Researcher: The target is a GntR-family transcriptional regulator from Nocardiopsis, possibly a single domain of it: MTTPLPDGYGPNSRIKEGPEPKYVQLAAILAARIDRGDFPEDTPLPSVAKLQTAYGVSRGTAQRAVSVLAEHGRVRVSNGKGAWPVHT

The starting nanobody is: EVQLVESGGGLVQAGGSLRLSCAASGFTFSKYIMTWYRQAPGKEREWVAAIDSGGYTDYADSVKGRFTISRDNSKNTVYLQMNSLKPEDTAVYYCNVLEFRRGGGSLRYWGQGTQVTVSS

Modelled complex:
Amino acid sequence: MTTPLPDGYGPNSRIKEGPEPKYVQLAAILAARIDRGDFPEDTPLPSVAKLQTAYGVSRGTAQRAVSVLAEHGRVRVSNGKGAWPVHT
Amino acid sequence: EVQLVESGGGLVQAGGSLRLSCAASGFTFSKYIMTWYRQAPGKEREWVAAIDSGGYTDYADSVKGRFTISRDNSKNTVYLQMNSLKPEDTAVYYCNVLEFRRGGGSLRYWGQGTQVTVSS
Repeated sequence: MTTPLPDGYGPNSRIKEGPEPKYVQLAAILAARIDRGDFPEDTPLPSVAKLQTAYGVSRGTAQRAVSVLAEHGRVRVSNGKGAWPVHT
Repeated sequence: EVQLVESGGGLVQAGGSLRLSCAASGFTFSKYIMTWYRQAPGKEREWVAAIDSGGYTDYADSVKGRFTISRDNSKNTVYLQMNSLKPEDTAVYYCNVLEFRRGGGSLRYWGQGTQVTVSS
């Protein structure tokens, strides 16, 4: 038996040491920001470099978080151009 | 309709090994991050290991080098191989799937857990 529980991450959450992998935390935060409407039509997510600075994470962590969102259908990645929310 | 069922727990002496399994259904297993957590009596639930859809693994420092997470997408099952067990590893172990739903942010589904007891 399983029941969905809130993840505990909202659009204003910060990355924390130790509780979970940072890329999981960042993916959850970005998903919440997408749902809040931070990236309206044709607005991409922040670049990997901006994600690194904004959240204090490595390049690999920021890249992996965006990849996870793409795998889950939450963003669409255009190579070298960025990542855009999927609105459907 | 998501269901996660942990198994493989038991009593083992320190230095021993156990392999936990988590059978999953009700979602497209291969797309999702699968995670193990544990909770010892009187403590908060803590993250142990994670494996993503591409097979990337990550571990809490307390288990790194001793535990190995793996997945078998053909069986919709995630595993936790626990070696060099210590009494401090005694806990109920839970598997978990993280879903990024539109309108709901991210949601977690939990199994009921399997008890691991490590005696000295």

Where does it sit?

Modeller: Its CDR3 loop lies against the target's helical residues A27, A28, D35, V68, L69 and H72 and runs along the N-terminal stretch from T2 to D7. CDR1 and CDR2 meet the target between R64 and H72, while framework W47 covers the target's P19 to P21. Numbering is sequential along each chain, with no antibody scheme. All structures and binding effects here are computed, not measured.

Researcher: What does F100S do in CDR3?

Modeller: It is predicted to diminish binding. F100 nestles among the target's A27, A28, V68, L69 and H72, and with serine the nanobody cannot be placed reliably. A small polar side chain probably leaves this largely hydrophobic patch unfilled. F100 stays.

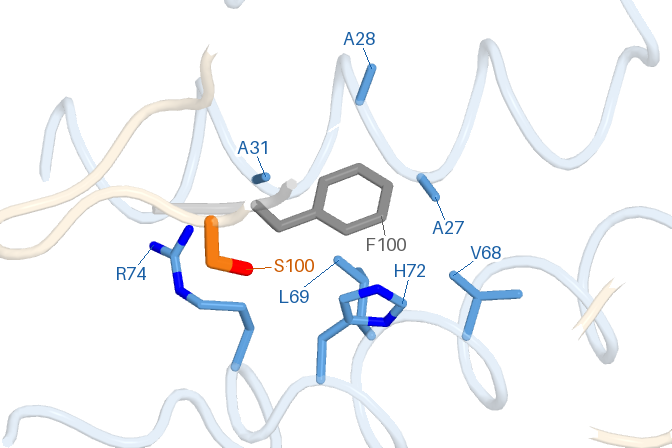
F100S is overlaid on the earlier pose, with the old side chain gray, the new one orange and target residues, including A27, A28, V68, L69 and H72, blue. Throughout, dashed lines are the polar contacts of just the one model drawn; the text goes by what most predictions agree on, which may be fewer bonds.

Researcher: And Y32R, in CDR1?

Modeller: The modelled interface improves greatly, making this the best design so far. Arginine rests against the target's H72, as tyrosine does. Elsewhere, binder D58 gains a salt bridge to target R64, and binder S106 loses a hydrogen bond to target D7. These changes do not clearly explain so large a gain.

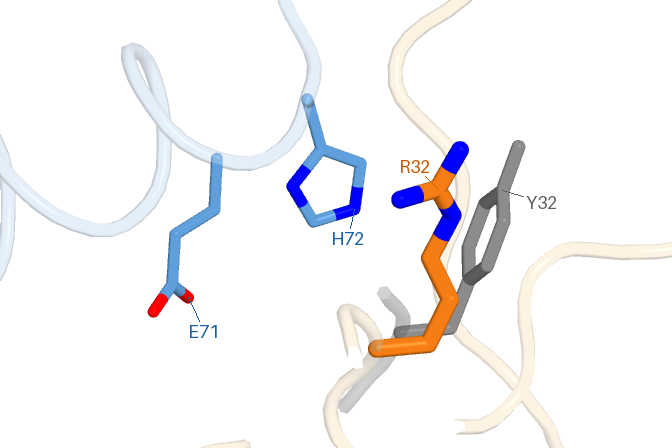
Y32R is shown beside the target's E71 and H72.

Researcher: How does S106A fare in CDR3?

Modeller: It scores below the best design so far and is dropped. Serine touches the target's D7 and A28 and pairs its backbone with that of D7. Alanine keeps only the A28 contact, and the binder's D58 salt bridge also goes. The hydroxyl may help hold the loop in position.

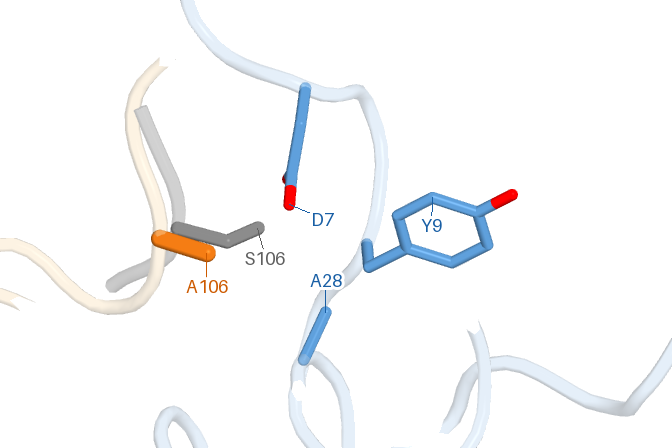
S106A appears with target residues D7, Y9 and A28.

Researcher: What about Y109R, further along that loop?

Modeller: That variant is far inferior by the score. Tyrosine lies against the target's T2 and P4, whereas arginine finds no lasting partner. The backbone hydrogen bonds from binder S106 and R108 to target D7 and L5 vanish too. Aromatic rings sit well against proline, so Y109, which stays, may anchor this whole stretch.

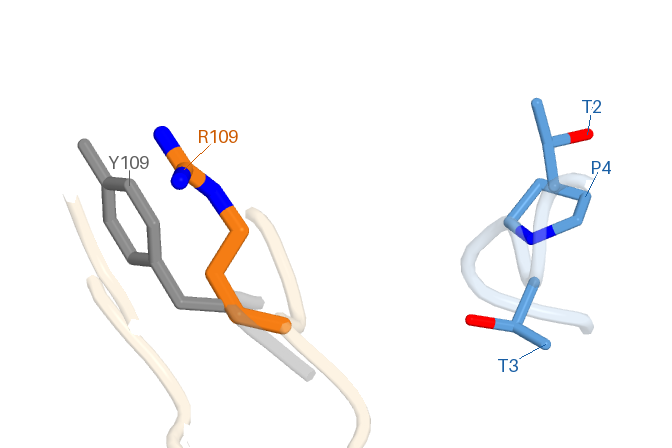
Y109R is drawn with the target's T2, T3 and P4.

Researcher: What happens next door with R108L?

Modeller: The modelled interface deteriorates sharply. R108 forms salt bridges with the target's D7 and E20, besides its backbone bond to L5. Leucine has no charge to offer those acidic residues, which may be why no dependable pose emerges.

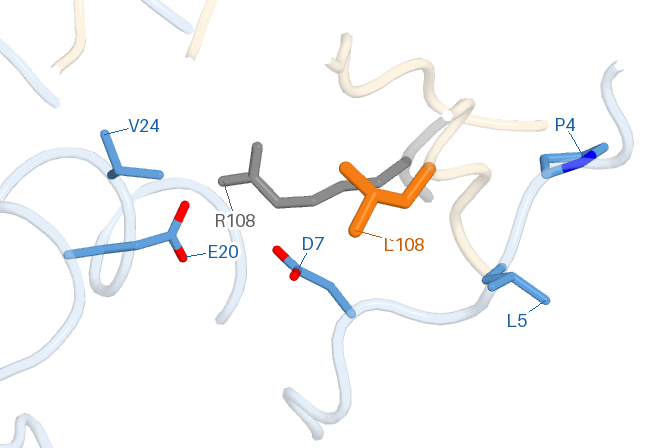
R108L is overlaid on the earlier pose near target L5, D7 and E20.

Researcher: And a polar substitution there, R108Q?

Modeller: It also scores far below the best design so far. The nanobody adopts a different pose, with glutamine against the target's P19 instead of L5, D7 and E20. Together, these variants suggest that the position needs arginine's charge or reach, so R108 is kept.

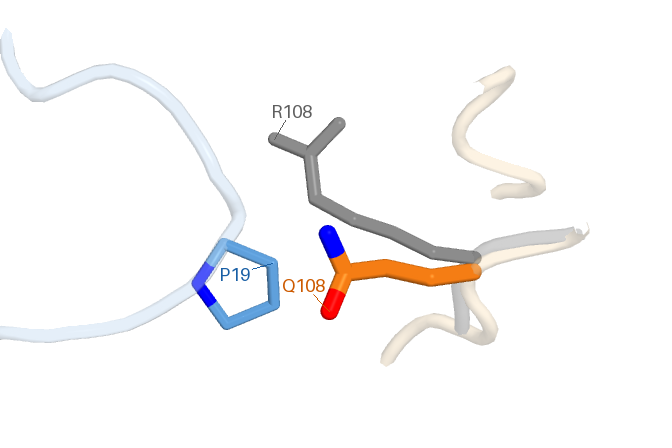
R108Q is shown by target P19, with the old binder overlaid on the new pose.

Researcher: What does G105S do in the middle of CDR3?

Modeller: It is predicted to diminish binding greatly and is set aside. Glycine's backbone donates a hydrogen bond to the target's D35, but serine holds no steady contact. Binder S106 also leaves target A28, and binder R108 loses its salt bridge to D7. The loop probably needs a backbone shape that glycine adopts more easily.

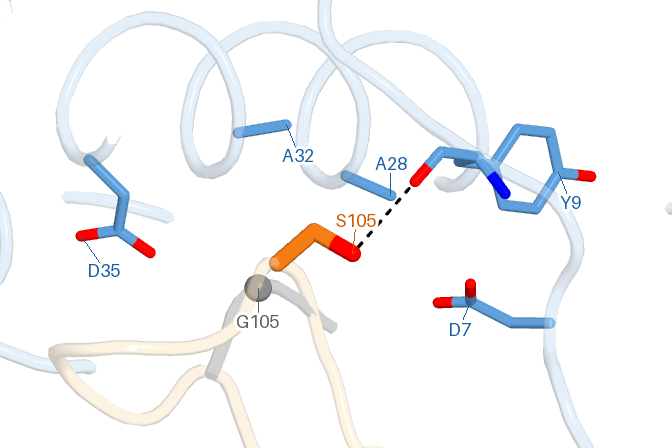
G105S appears with target residues including D7, A28 and D35.

Researcher: How about R101K, also in CDR3?

Modeller: The score is essentially unchanged, so arginine remains. In this design R101 only grazes the target's P4, D35 and R74, and lysine likewise brushes D35 and R74. Swapping one long, positive side chain for another seems to matter little at such a light contact.

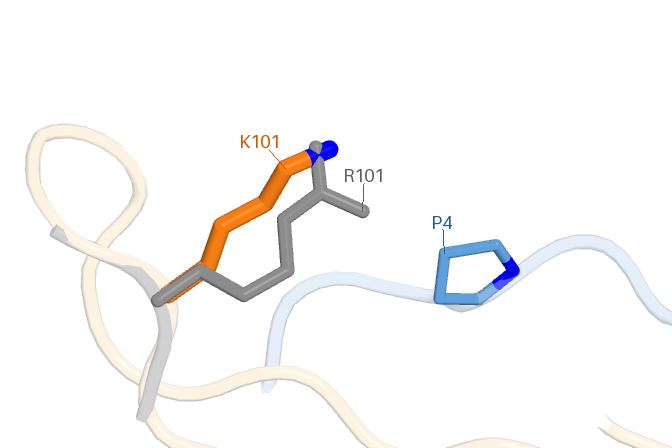
R101K is drawn beside the target's P4.

Researcher: And G104P in the same loop?

Modeller: This variant is inferior by the score, and glycine stays. Either residue only skims the target's D35, though the binder's D58 salt bridge is lost with proline. The ring may strain the turn, but the local contacts do not settle the cause.

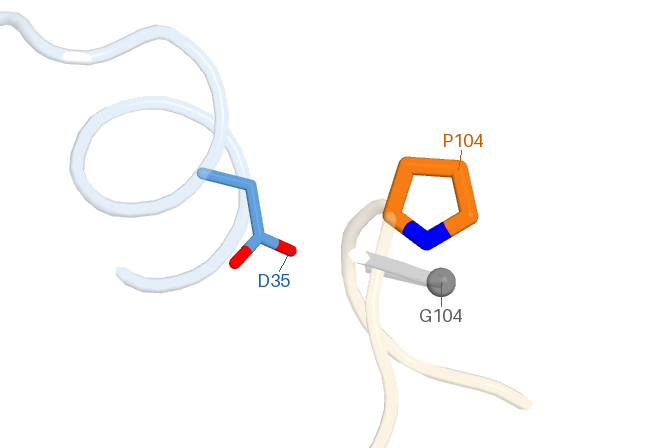
G104P is shown with the target's D35.

Researcher: What comes of D58W in CDR2?

Modeller: The modelled interface deteriorates badly, so the substitution is discarded. Aspartate touches the target's P21 and pairs with R64, while the tryptophan variant has no trustworthy placement. Its double ring may be too bulky for this space.

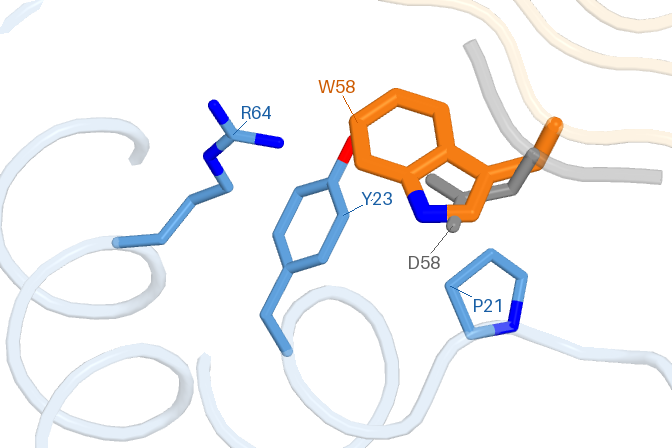
D58W appears among target residues P21, Y23 and R64.

Researcher: Back in CDR3, what does G103D do?

Modeller: It is predicted to diminish binding, so G103 is retained. Glycine's backbone hydrogen bond to the target's D35 disappears, aspartate makes no stable contact in its place, and the binder's D58 salt bridge goes again. A negative charge near D35 is probably repelled, and a side chain may also distort the turn.

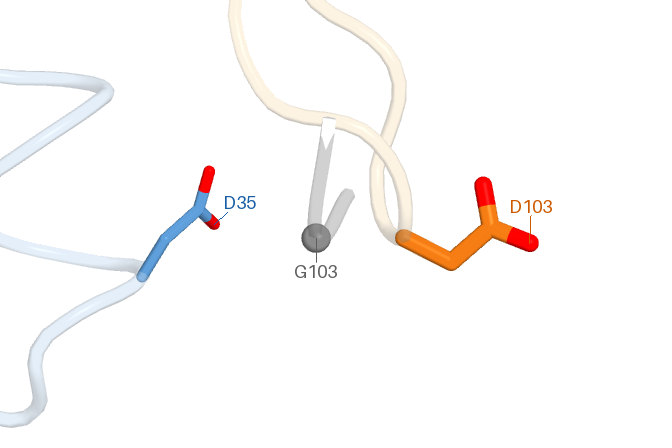
G103D is drawn next to the target's D35.

Researcher: How does D58H fare?

Modeller: It scores above the best design so far and is carried forward with Y32R. Histidine gives up the salt bridge to the target's R64 but keeps the P21 contact, and it both touches and hydrogen-bonds to Y23. Binder D52 also gains a hydrogen bond to that tyrosine. A compact polar ring seems to fit where tryptophan does not, and the salt bridge appears replaceable.

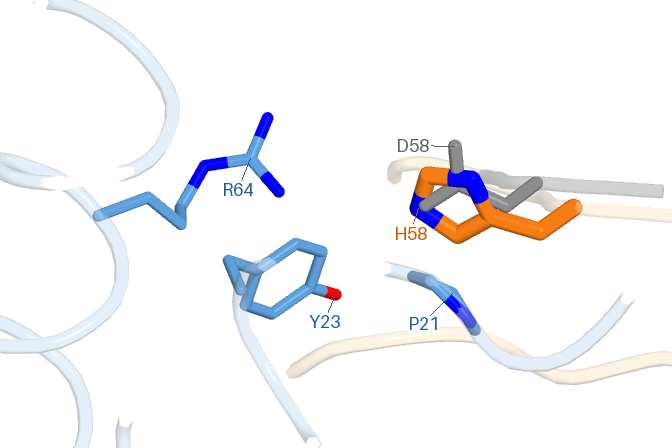
D58H is shown with the target's P21, Y23 and R64.

Researcher: What about R101P in CDR3?

Modeller: It is predicted to boost binding and joins the best design so far. By this stage the backbone at 101 hydrogen-bonds to the target's R74, and proline preserves that. Further hydrogen bonds appear from the binder's F100 backbone to target R74, from binder R102 to the target's V86 backbone, and from binder S106 to target D7. Proline may stiffen the loop in a shape that suits its neighbours.

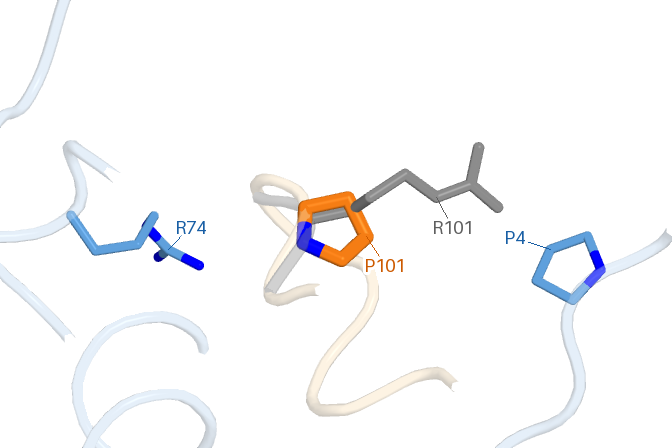
R101P appears beside target residues P4 and R74.

Researcher: And I33R, in CDR1?

Modeller: By the score it is far inferior, so isoleucine stays. I33 sits against the target's V68, and with arginine no convincing pose is found. A long, charged side chain is probably a poor match for that hydrophobic contact.

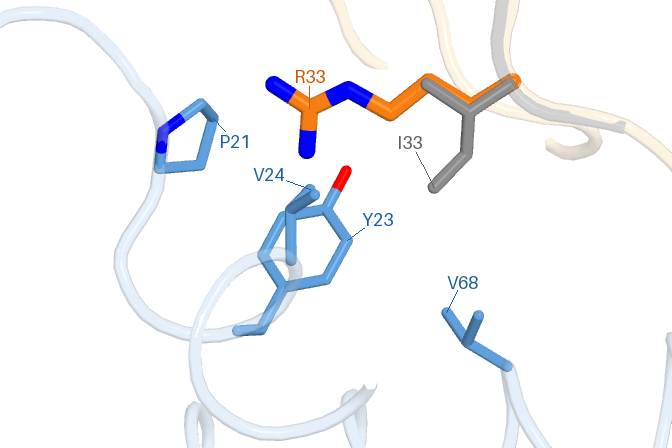
I33R is overlaid on the earlier pose near target P21, Y23, V24 and V68.

Researcher: What does P101Y do?

Modeller: The modelled interface deteriorates greatly, and proline is kept. Tyrosine only brushes the target's D35 and R74, and the backbone hydrogen bonds from binder positions 100 and 101 to R74 are lost. New contacts elsewhere, such as binder I33 with target Y23, do not compensate. Since arginine and lysine are tolerated, the bulky ring may add to the cost of losing proline's rigidity.

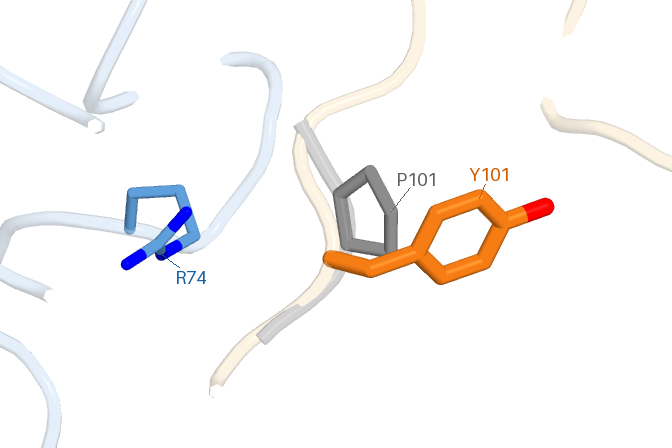
P101Y is drawn with the target's R74.

Researcher: How about F100M, just before it?

Modeller: It scores far below the best design so far and is rejected. Phenylalanine now covers the target's A27, A28, A31, V68, L69 and H72. Methionine keeps only H72 of these, meets T2 and P4 instead, and loses the backbone bond to R74. Binder R102 also lets go of target V86 and T88. Taken with serine, this suggests that the patch needs the ring's size and shape as well as hydrophobicity.

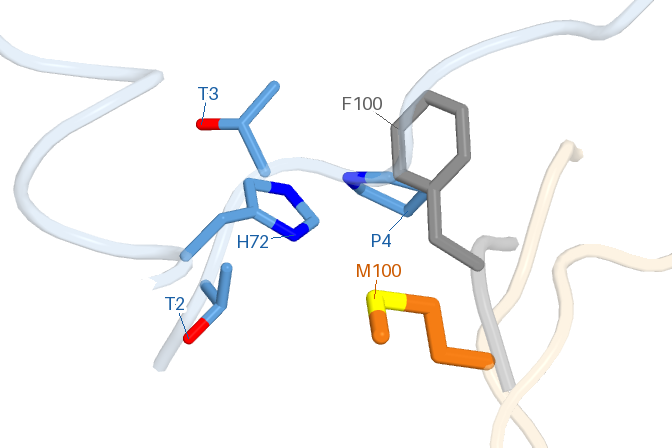
F100M is shown near target T2, P4 and H72, with the old binder overlaid on the new pose.

Researcher: And R32T, in CDR1?

Modeller: That substitution is predicted to diminish binding sharply, so R32 stays. In the current design, arginine lies against the target's H72 and hydrogen-bonds to the backbone of E71. Threonine scarcely reaches H72 and lacks that bond. Arginine's long, flexible hydrogen-bond donor may offer a fit that neither threonine nor tyrosine can match.

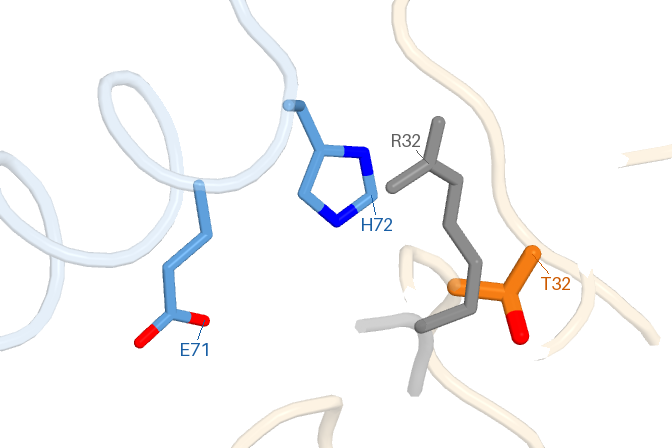
R32T appears beside the target's E71 and H72.

Researcher: Which design is best overall?

Modeller: The one combining Y32R, D58H and R101P. It scores far above the start, and its interface is predicted with confidence. Its sequence is: EVQLVESGGGLVQAGGSLRLSCAASGFTFSKRIMTWYRQAPGKEREWVAAIDSGGYTHYADSVKGRFTISRDNSKNTVYLQMNSLKPEDTAVYYCNVLEFPRGGGSLRYWGQGTQVTVSS

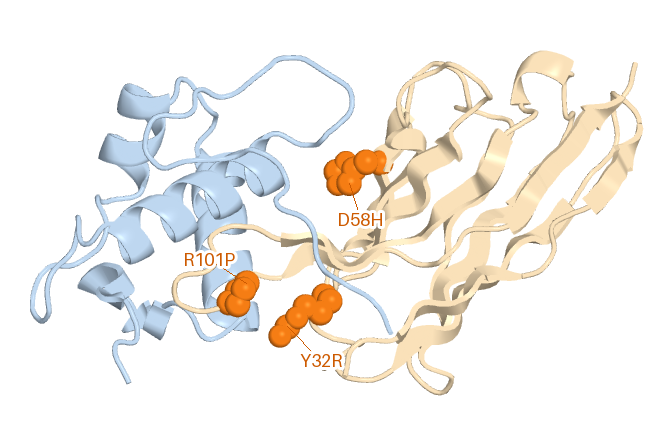
The whole final complex shows the target in pale blue and the binder in pale orange, with the side chains from Y32R, D58H and R101P as orange spheres.

Researcher: So what does this target want from a binder?

Modeller: The predictions favor phenylalanine at binder position 100, filling the patch between the target's helices, with hydrophobic I33 against target V68. Along the target's N-terminal stretch they favor aromatic Y109 on P4, and R108 pairing with the L5 backbone while reaching acidic E20. CDR3 does best with proline at 101, glycines at 103 to 105 beside target D35, and serine at 106, probably because these support its backbone hydrogen bonds. In the other loops, the preference is for long R32 at target E71 and H72, and a compact polar ring, H58, at target P21 and Y23.

The predictions disfavor removing the rings at binder positions 100 and 109, neutralizing 108 or shortening 32. They also weigh against arginine at 33, large aromatics at 58 or 101, and replacing the glycines of the CDR3 turn.